Refining a minibinder against a DUF3597 family protein

The target is a DUF3597 family protein from a Verrucomicrobiae bacterium.

Target sequence: MSSLHEALLEIIMTVAAPAEGGDAAPDVDAALDALVAEKGIPCEWRISIIDLLHLFDLDRTWETRLKMAKELGMTKDEIDSKGSAEINLWLLRQIFDRIVERGGKLEATLPV

Starting binder sequence: MEFFEVFSEKERKLIRLMLEYLSGGNPSAKTFKEAFVAVLGKEDPDYGEWTPRDFVLVILLYLYGKIRREKDPEKRRRALRILEIYYKAFKR

Modelled complex:
Amino acid sequence: MSSLHEALLEIIMTVAAPAEGGDAAPDVDAALDALVAEKGIPCEWRISIIDLLHLFDLDRTWETRLKMAKELGMTKDEIDSKGSAEINLWLLRQIFDRIVERGGKLEATLPV
Amino acid sequence: MEFFEVFSEKERKLIRLMLEYLSGGNPSAKTFKEAFVAVLGKEDPDYGEWTPRDFVLVILLYLYGKIRREKDPEKRRRALRILEIYYKAFKR
């Protein structure tokens, strides 16, 4: 049973996997953009963890986002000192960094 | 002029609002929310608690992503240089 962030990463990498199952690196940018186009929803997954979760029909409540932040190592003091905008962006950075670590092609790297 | 060229009219309005903030103005969080919702076509449930500074941070990141996907490399390079100036102003 994987954690929330590991489940999200697994879904992203599965969706981005080459259709032929070849050795090509998963193009996450293209795969997520294609999914947005297919669903026809307003979605800015590059700047919104809420939109990223929505893209996969996952729970995007504050409770879920806080649980994910704790899984990824955000301390109680950090949570208490930050607003949701900062926590949301931090979460996205953690997910995007791990996509890249897993070999995904992703140009949506946040500058901070 | 070149910076705004890559953006829609709604995005240009949002950028002008951001620039007002960076220049020492005090647009309300509600004003930022309305302008950003008009650009995105949806509302984020967290916006009710965001400050103007929270909105400007996320707007800068939105613009960064948009510019990075601009296909014309000369337009992209020039827009990124200008965005970096705005980001430095934000960080002060």

All structures and outcomes below are predictions from a model, and none has been checked by experiment.

1. When Leu40→Ala and Asp46→Asn are applied to the starting binder, the first parent, predicted binding weakens greatly. In the parent, Leu40 rests against target Glu44, while the loop residue Asp46 forms a salt bridge with target Arg65 and hydrogen bonds with target Ser84 and Asn88. The variant cannot be placed reliably on the target. Either the shorter side chain or the lost charge could contribute.

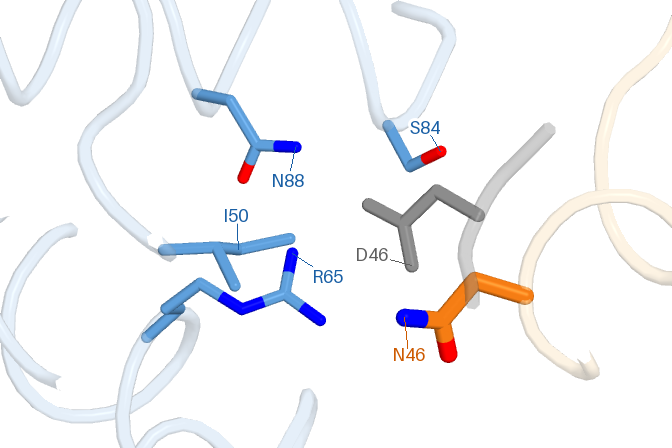
Binder Asp46→Asn near target Arg65, Ser84 and Asn88, with the old side chain in gray, the new one in orange and target residues in blue. Dashes in these pictures mark polar contacts in a single prediction; the discussion ignores those that don't recur across predictions.

2. With Lys42→Glu, Leu61→Phe, Tyr64→Ser and Arg69→Ala, interaction with the target is predicted to be strongly disfavored. The parent's Lys42 pairs with target Asp51, so glutamate probably turns attraction into repulsion. The other replacements disturb helix 4 where it meets target Arg46, Leu89, Leu110 and Pro111. No dependable complex emerges to show which matters most.

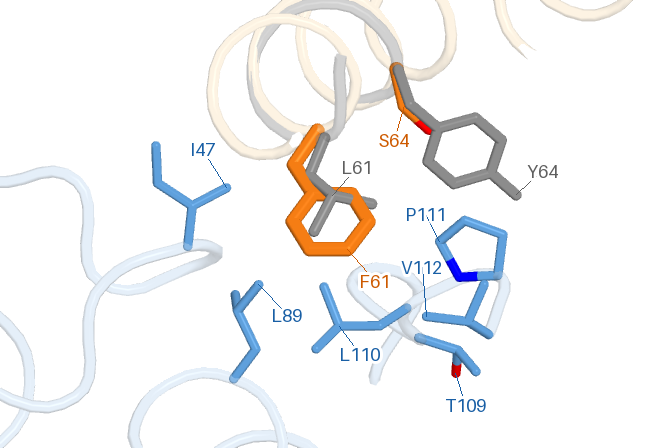
Binder Leu61→Phe and Tyr64→Ser near target Leu89, Leu110 and Pro111.

3. Consider Asp54→Ala, Arg68→Lys and Arg69→Lys, which sharply worsen predicted binding. Along the parent's helix 4, Asp54 lies against target Ala85, Arg68 grazes target Glu107, and Arg69 sits beside the similarly charged target Arg46. The variant finds no convincing placement, a failure that these modest contacts do not readily explain.

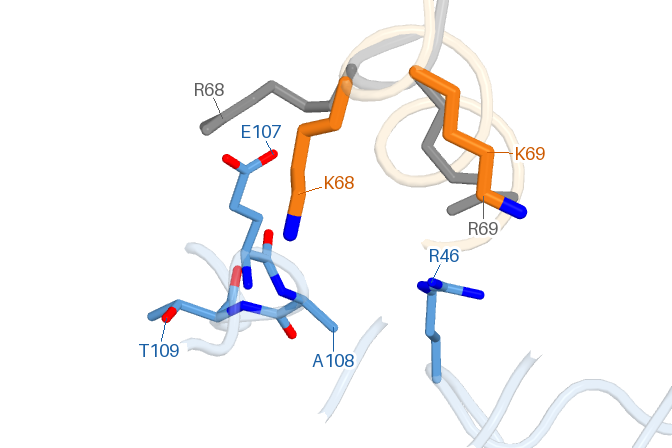
Binder Arg68→Lys and Arg69→Lys near target Arg46 and Glu107.

4. Taken together, Asp46→Asn, Leu61→Lys, Tyr64→His and Arg68→Ser appear to disfavor binding heavily in the model. The binder sits differently, and none of these positions keeps a stable contact. Losing the salt bridge to target Arg65 may hurt, as may putting a charge where Leu61 meets the nonpolar target residues Leu89, Leu110 and Pro111. The starting design remains the parent.

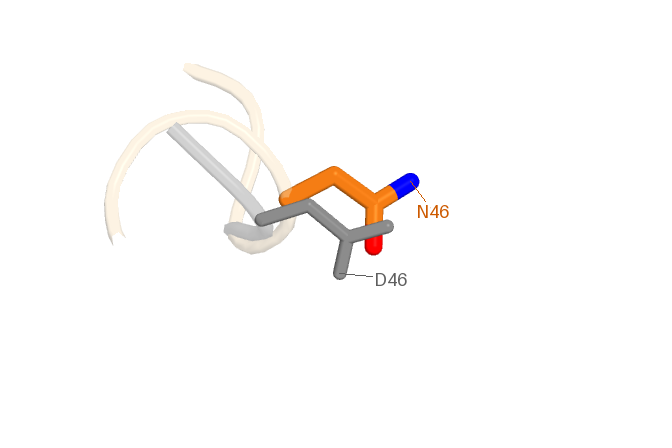
A close view of the binder replacement Asp46→Asn.

5. When Thr31→Asp, Lys42→Arg, Gly65→Phe and Arg68→Leu are applied, binding is expected to strengthen, and this variant becomes the parent. Gly65 offers the target no side chain, whereas Phe65 reaches from helix 4 to target Arg46, Ile47 and Leu110. Arg42 preserves the salt bridge with target Asp51, Leu68 only brushes the target, and Asp31 makes no lasting contact. Binder Tyr64 also gains target Ala108, while Arg69 stops pressing against target Arg46. The surface covered by the new ring is a plausible source of the gain, though this round does not isolate it.

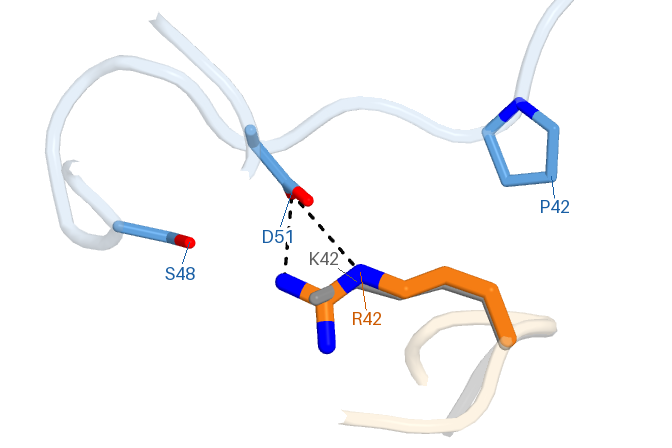
Binder Lys42→Arg near target Pro42, Ser48 and Asp51.

6. With Val6→Leu, Ser23→Arg, Arg42→Tyr and Phe65→Gly, the modelled interaction is strongly disfavored. Positions 6 and 23 do not engage the target. Tyr42 hydrogen-bonds to target Asp51 and the backbone of target Glu44, but cannot form a salt bridge, and Gly65 gives up the ring's packing. New contacts elsewhere, including binder Phe36 with target Ile47, apparently fail to compensate.

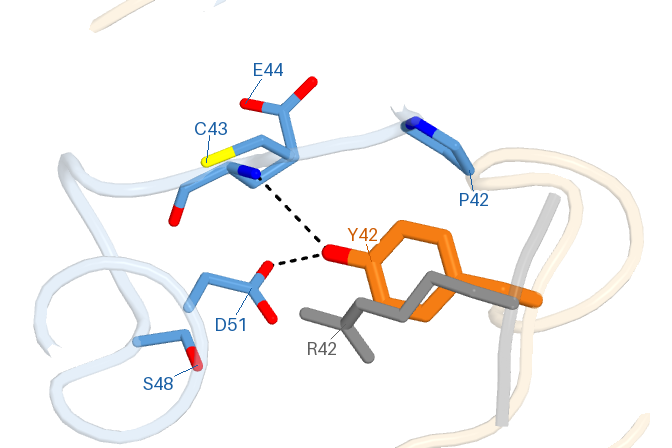
Binder Arg42→Tyr near target Pro42, Glu44 and Asp51.

7. Consider Arg42→Ala and Leu68→Lys, which make predicted binding much worse. Ala42 still touches target Pro42, but the salt bridge with target Asp51 is gone. Lys68 loses the leucine's faint contacts, the binder shifts, and its Tyr64 leaves target Ala108. This suggests that position 42 needs a positive charge as well as packing, although Lys68 may share the blame.

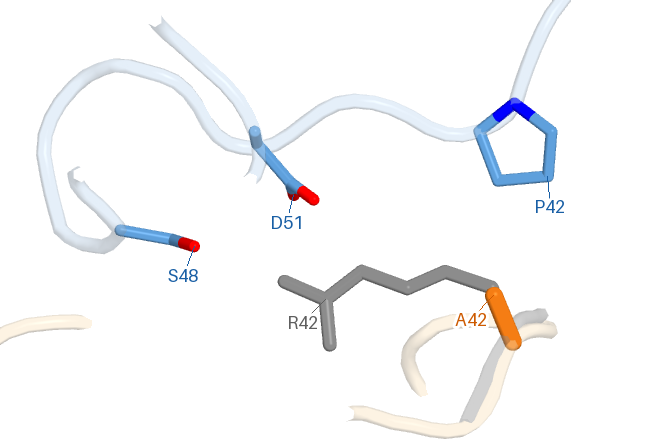
Binder Arg42→Ala near target Pro42, Ser48 and Asp51.

8. As a set, Leu57→Phe, Tyr62→His and Phe65→Val appear very unfavorable for computed binding. In the parent, Leu57 meets target Leu89, Tyr62 meets target Glu44 and Ile47, and Phe65 also covers that isoleucine. Enlarging one side chain while shrinking the others may spoil the fit of helix 4, but the resulting complex is too uncertain to inspect.

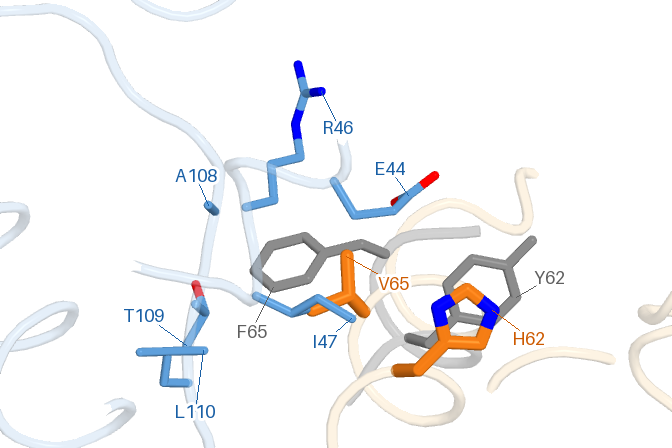
Binder Phe65→Val and Tyr62→His near target Glu44, Arg46 and Ile47.

9. When Arg42→Gly, Trp50→Phe and Asp72→Asn are applied, predicted binding falls steeply, leaving no trustworthy arrangement. All lie in loops, and Asp72 has no regular partner on the target. Glycine cannot keep the salt bridge to target Asp51, and phenylalanine lacks the ring NH that Trp50 may use in its hydrogen bond to target Ser84.

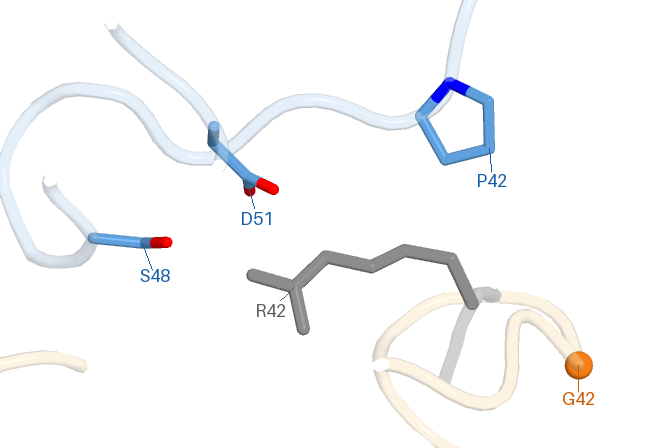
Binder Arg42→Gly near target Pro42, Ser48 and Asp51.

10. With Asp31→Ser, Phe65→Tyr and Ala79→Tyr, the predicted interaction is essentially unaffected, and the parent stays. Tyr65 retains the contacts with target Arg46, Ile47 and Leu110 and adds target Ala108. Positions 31 and 79 remain off the interface. The site seems to accept either aromatic ring, with no evident reward for the hydroxyl.

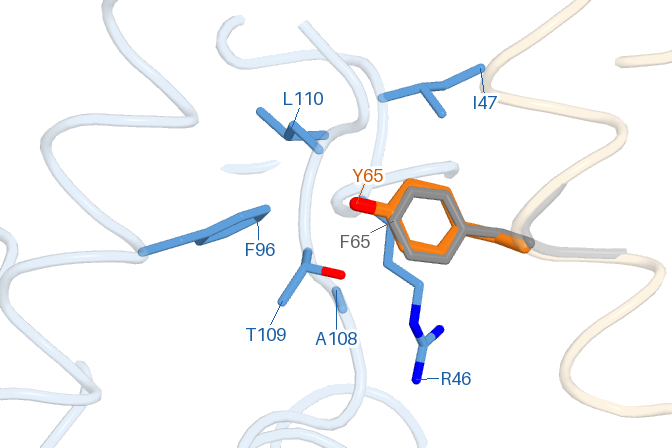
Binder Phe65→Tyr near target Arg46, Ile47, Ala108 and Leu110.

11. Consider Pro45→Met, Asp54→Glu, Leu57→Phe and Arg69→Tyr, which greatly worsen modelled binding. The parent's Pro45, Asp54 and Leu57 fit against target Ile50, Ala85 and Leu89, respectively. Each becomes larger, so crowding is possible, though there is no reliable structure to confirm it. Removing the positive charge near target Arg46 does not rescue the combination.

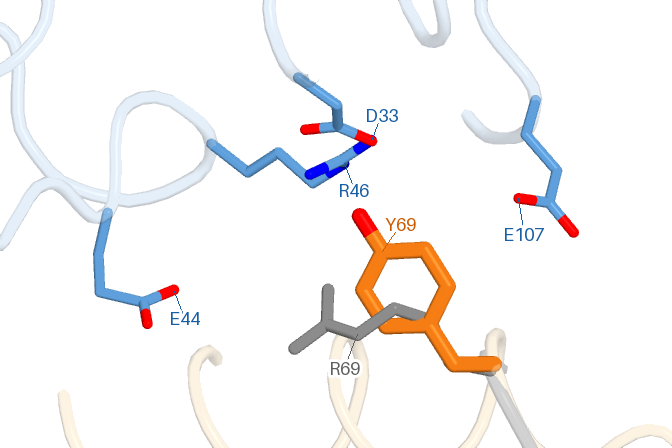
Binder Arg69→Tyr near target Glu44, Arg46 and Glu107.

12. Taken together, Val58→Tyr, Leu63→Ala and Tyr64→Asn appear to favor binding in the model, and all pass into the new parent. Val58 touches target Ile47, whereas Tyr58 lies against target Ala85 and hydrogen-bonds to the backbone of target Ala85 and Leu89. Further along helix 4, Ala63 makes no contact, and Asn64 trades packing on target Ala108 for a light touch on target Thr109 and Pro111. The likeliest benefit is Tyr58, whose hydroxyl can reach backbone groups that valine cannot bond with, but its companions may also help.

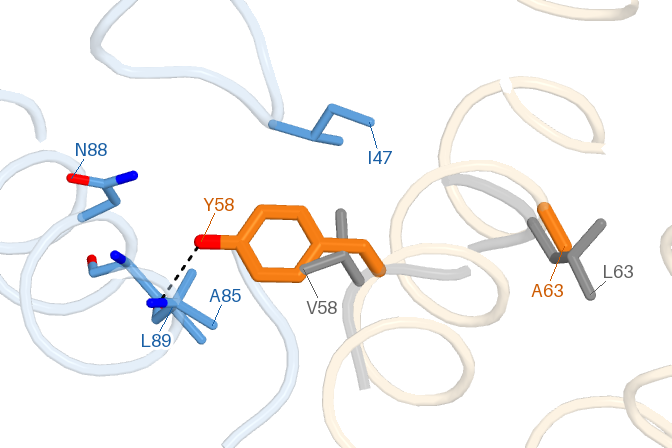
Binder Val58→Tyr and Leu63→Ala, shown with target Ile47, Ala85, Asn88 and Leu89.

13. When Asp44→Glu, Asp46→Ser, Tyr58→Leu and Arg69→Ile are applied, binding is expected to weaken severely, and the binder's position becomes uncertain. Asp44 only skims target Ser48 and Ile50, and Arg69 lies near a like charge. Suspicion therefore falls on Ser46, which lacks the charge to pair with target Arg65, and Leu58, which has no hydroxyl for the target backbone.

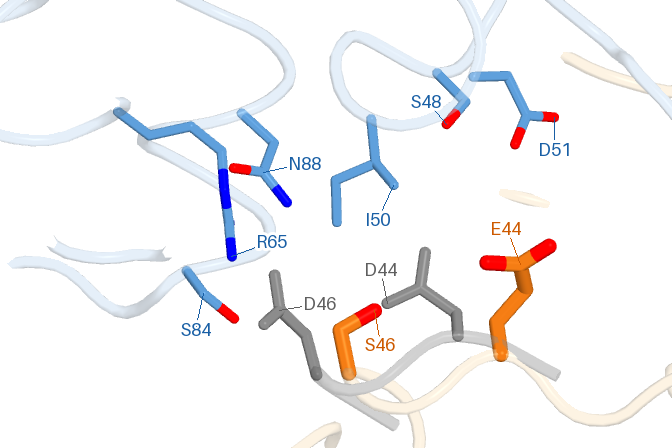
Binder Asp46→Ser and Asp44→Glu near target Ser48, Ile50, Arg65 and Ser84.

14. With Trp50→Thr and Tyr58→Met, the computed interaction is heavily disfavored. Both parent rings lie against target Ala85, and both residues make hydrogen bonds, Trp50 to target Ser84 and Tyr58 to the target backbone. No credible complex forms without them. This patch probably rewards large side chains that combine packing with a polar group.

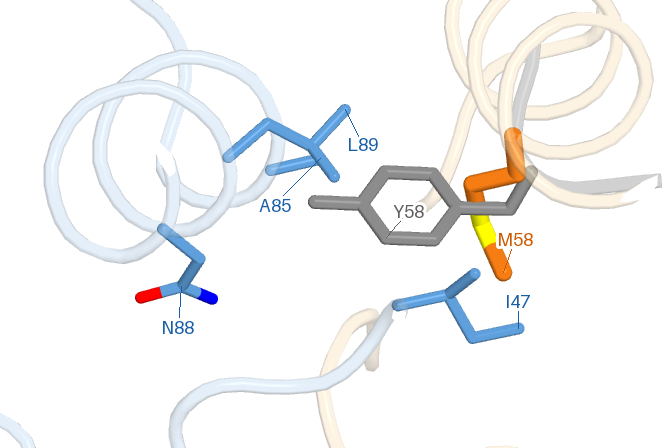
Binder Tyr58→Met near target Ala85, Asn88 and Leu89.

15. Consider Leu40→Phe and Phe65→Leu, which worsen predicted binding. On helix 3, Phe40 meets target Glu44 more fully than leucine does. Leu65 keeps target Arg46, Ile47 and Thr109 but loses target Ala108 and Leu110. Binder Tyr58 also loses its hydrogen bond to target Leu89, while binder Tyr62 and Tyr87 part from target Glu44 and Val112. The cost may thus be spread across the interface.

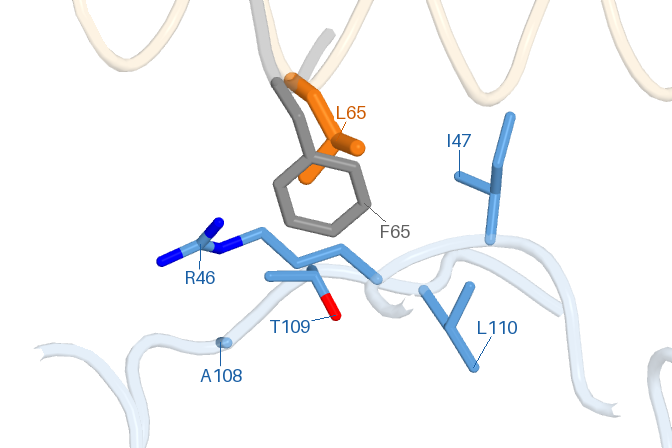
Binder Phe65→Leu near target Arg46, Ile47, Ala108 and Leu110.

16. As a pair, Arg42→Thr and Leu61→Pro appear highly unfavorable for modelled binding. Thr42 forfeits the salt bridge with target Asp51. Pro61 keeps target Ile47 and Pro111 but loses target Leu89, and proline may also distort helix 4. Despite some new packing elsewhere, the binder's loop loses hydrogen bonds from Asp46 and Glu49 to target Ser84.

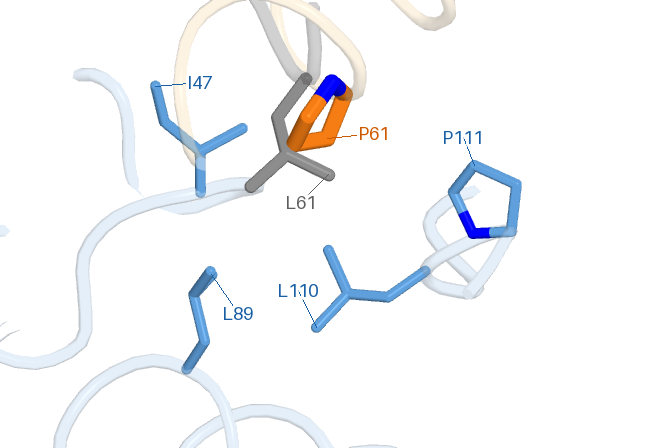
Binder Leu61→Pro near target Ile47, Leu89 and Pro111.

17. When Ser23→Arg and Phe32→Leu are applied, predicted binding strengthens, and the variant becomes the parent. Neither position 23 in helix 2 nor position 32 in helix 3 holds a target contact before or after, so the contacts do not explain the gain. An effect on the binder's own fold is possible but speculative.

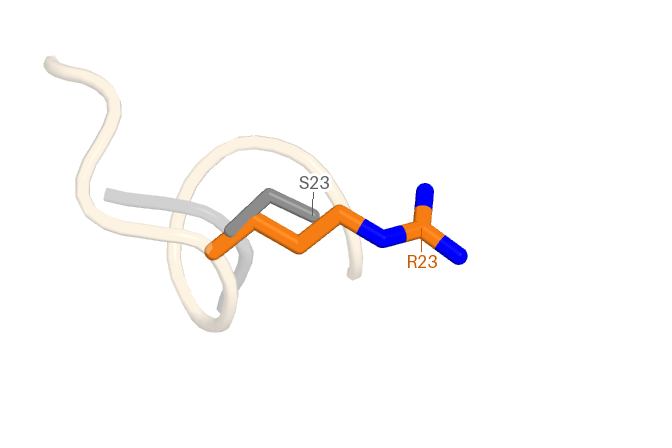
Binder Ser23→Arg, with no target residue near enough to draw.

18. With Asp44→Glu, Asp46→Asn and Phe65→Leu, the interaction is predicted to be disfavored. Glu44 gains a hydrogen bond to target Ser48 but brings negative charge close to target Asp51. Asn46 hydrogen-bonds to target Arg65 and Asn88, yet loses the salt bridge and its hold on target Ser84. Leu65 no longer reaches target Ile47 or Ala108. Poorer charge matching and thinner packing could both contribute.

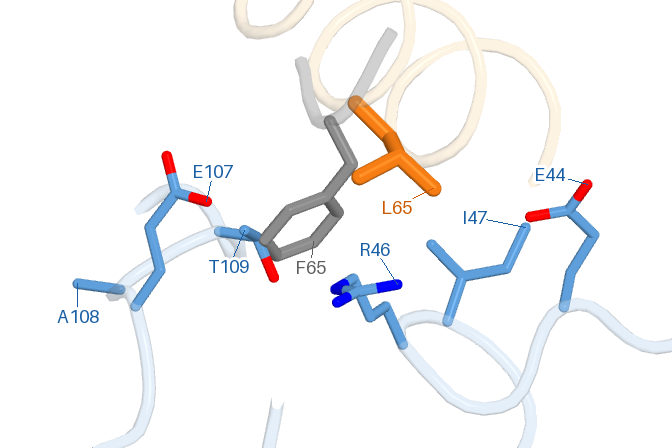
Binder Phe65→Leu near target Arg46, Ile47, Ala108 and Thr109.

19. Consider Phe36→Trp and Phe65→Leu, which leave predicted binding about the same, so the parent is kept. Leu65 again loses target Ile47 and Ala108, and a few contacts elsewhere lapse. However, Trp36 in helix 3 now settles against target Ile47, and binder Leu68 gains target Thr109. Either the new packing compensates, or leucine at position 65 costs little and its companions account for the losses in rounds 15 and 18.

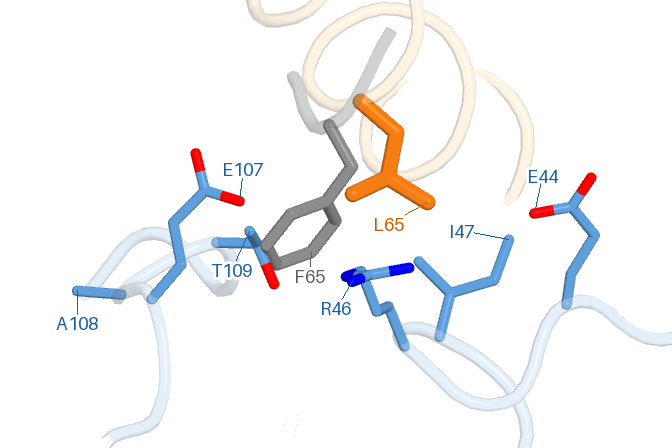
Binder Phe65→Leu, shown with target Glu44, Arg46, Ile47 and Thr109.

The best design is the parent from round 17, which combines the replacements of rounds 5, 12 and 17. It is predicted to bind far better than the starting design, and its interface is modelled with confidence.

Final binder sequence: MEFFEVFSEKERKLIRLMLEYLRGGNPSAKDLKEAFVAVLGREDPDYGEWTPRDFVLYILLYANFKILREKDPEKRRRALRILEIYYKAFKR

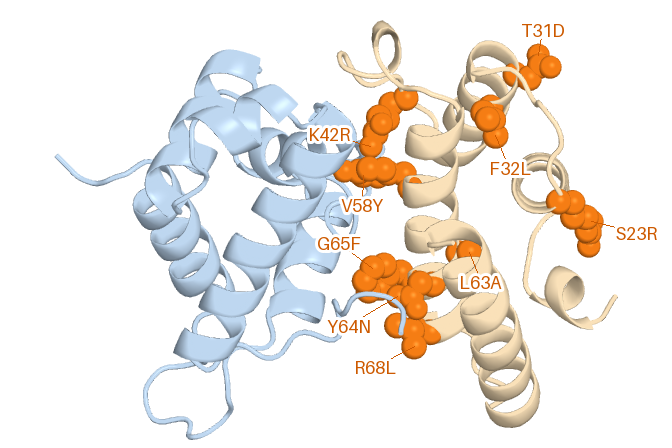
The whole final complex, with the target in pale blue, the binder in pale orange and side chains that differ from the start as orange spheres.

The predictions favor a binder with a charge-matched loop beside a closely fitting helix. In the loop, they favor arginine or lysine at position 42 for target Asp51, aspartate at 46 for target Arg65, Ser84 and Asn88, and tryptophan at 50 for target Ser84 and Ala85. On helix 4, they favor tyrosine at 58 for the target backbone at Ala85 and Leu89, leucines at 57 and 61 around target Leu89, and tyrosine at 62 against target Glu44 and Ile47. Position 65 suits phenylalanine or tyrosine over target Arg46 and Ile47, while leucine there holds level only in the variant with Trp36.

The changes to avoid, on the same predictions, are removing or reversing the charge at binder position 42, neutralizing 46, stripping the rings from 50 and 58, putting lysine or proline at 61, enlarging 57, and shrinking 65 to valine or glycine. Because every round combines replacements, each of these preferences is an inference from the pattern of results.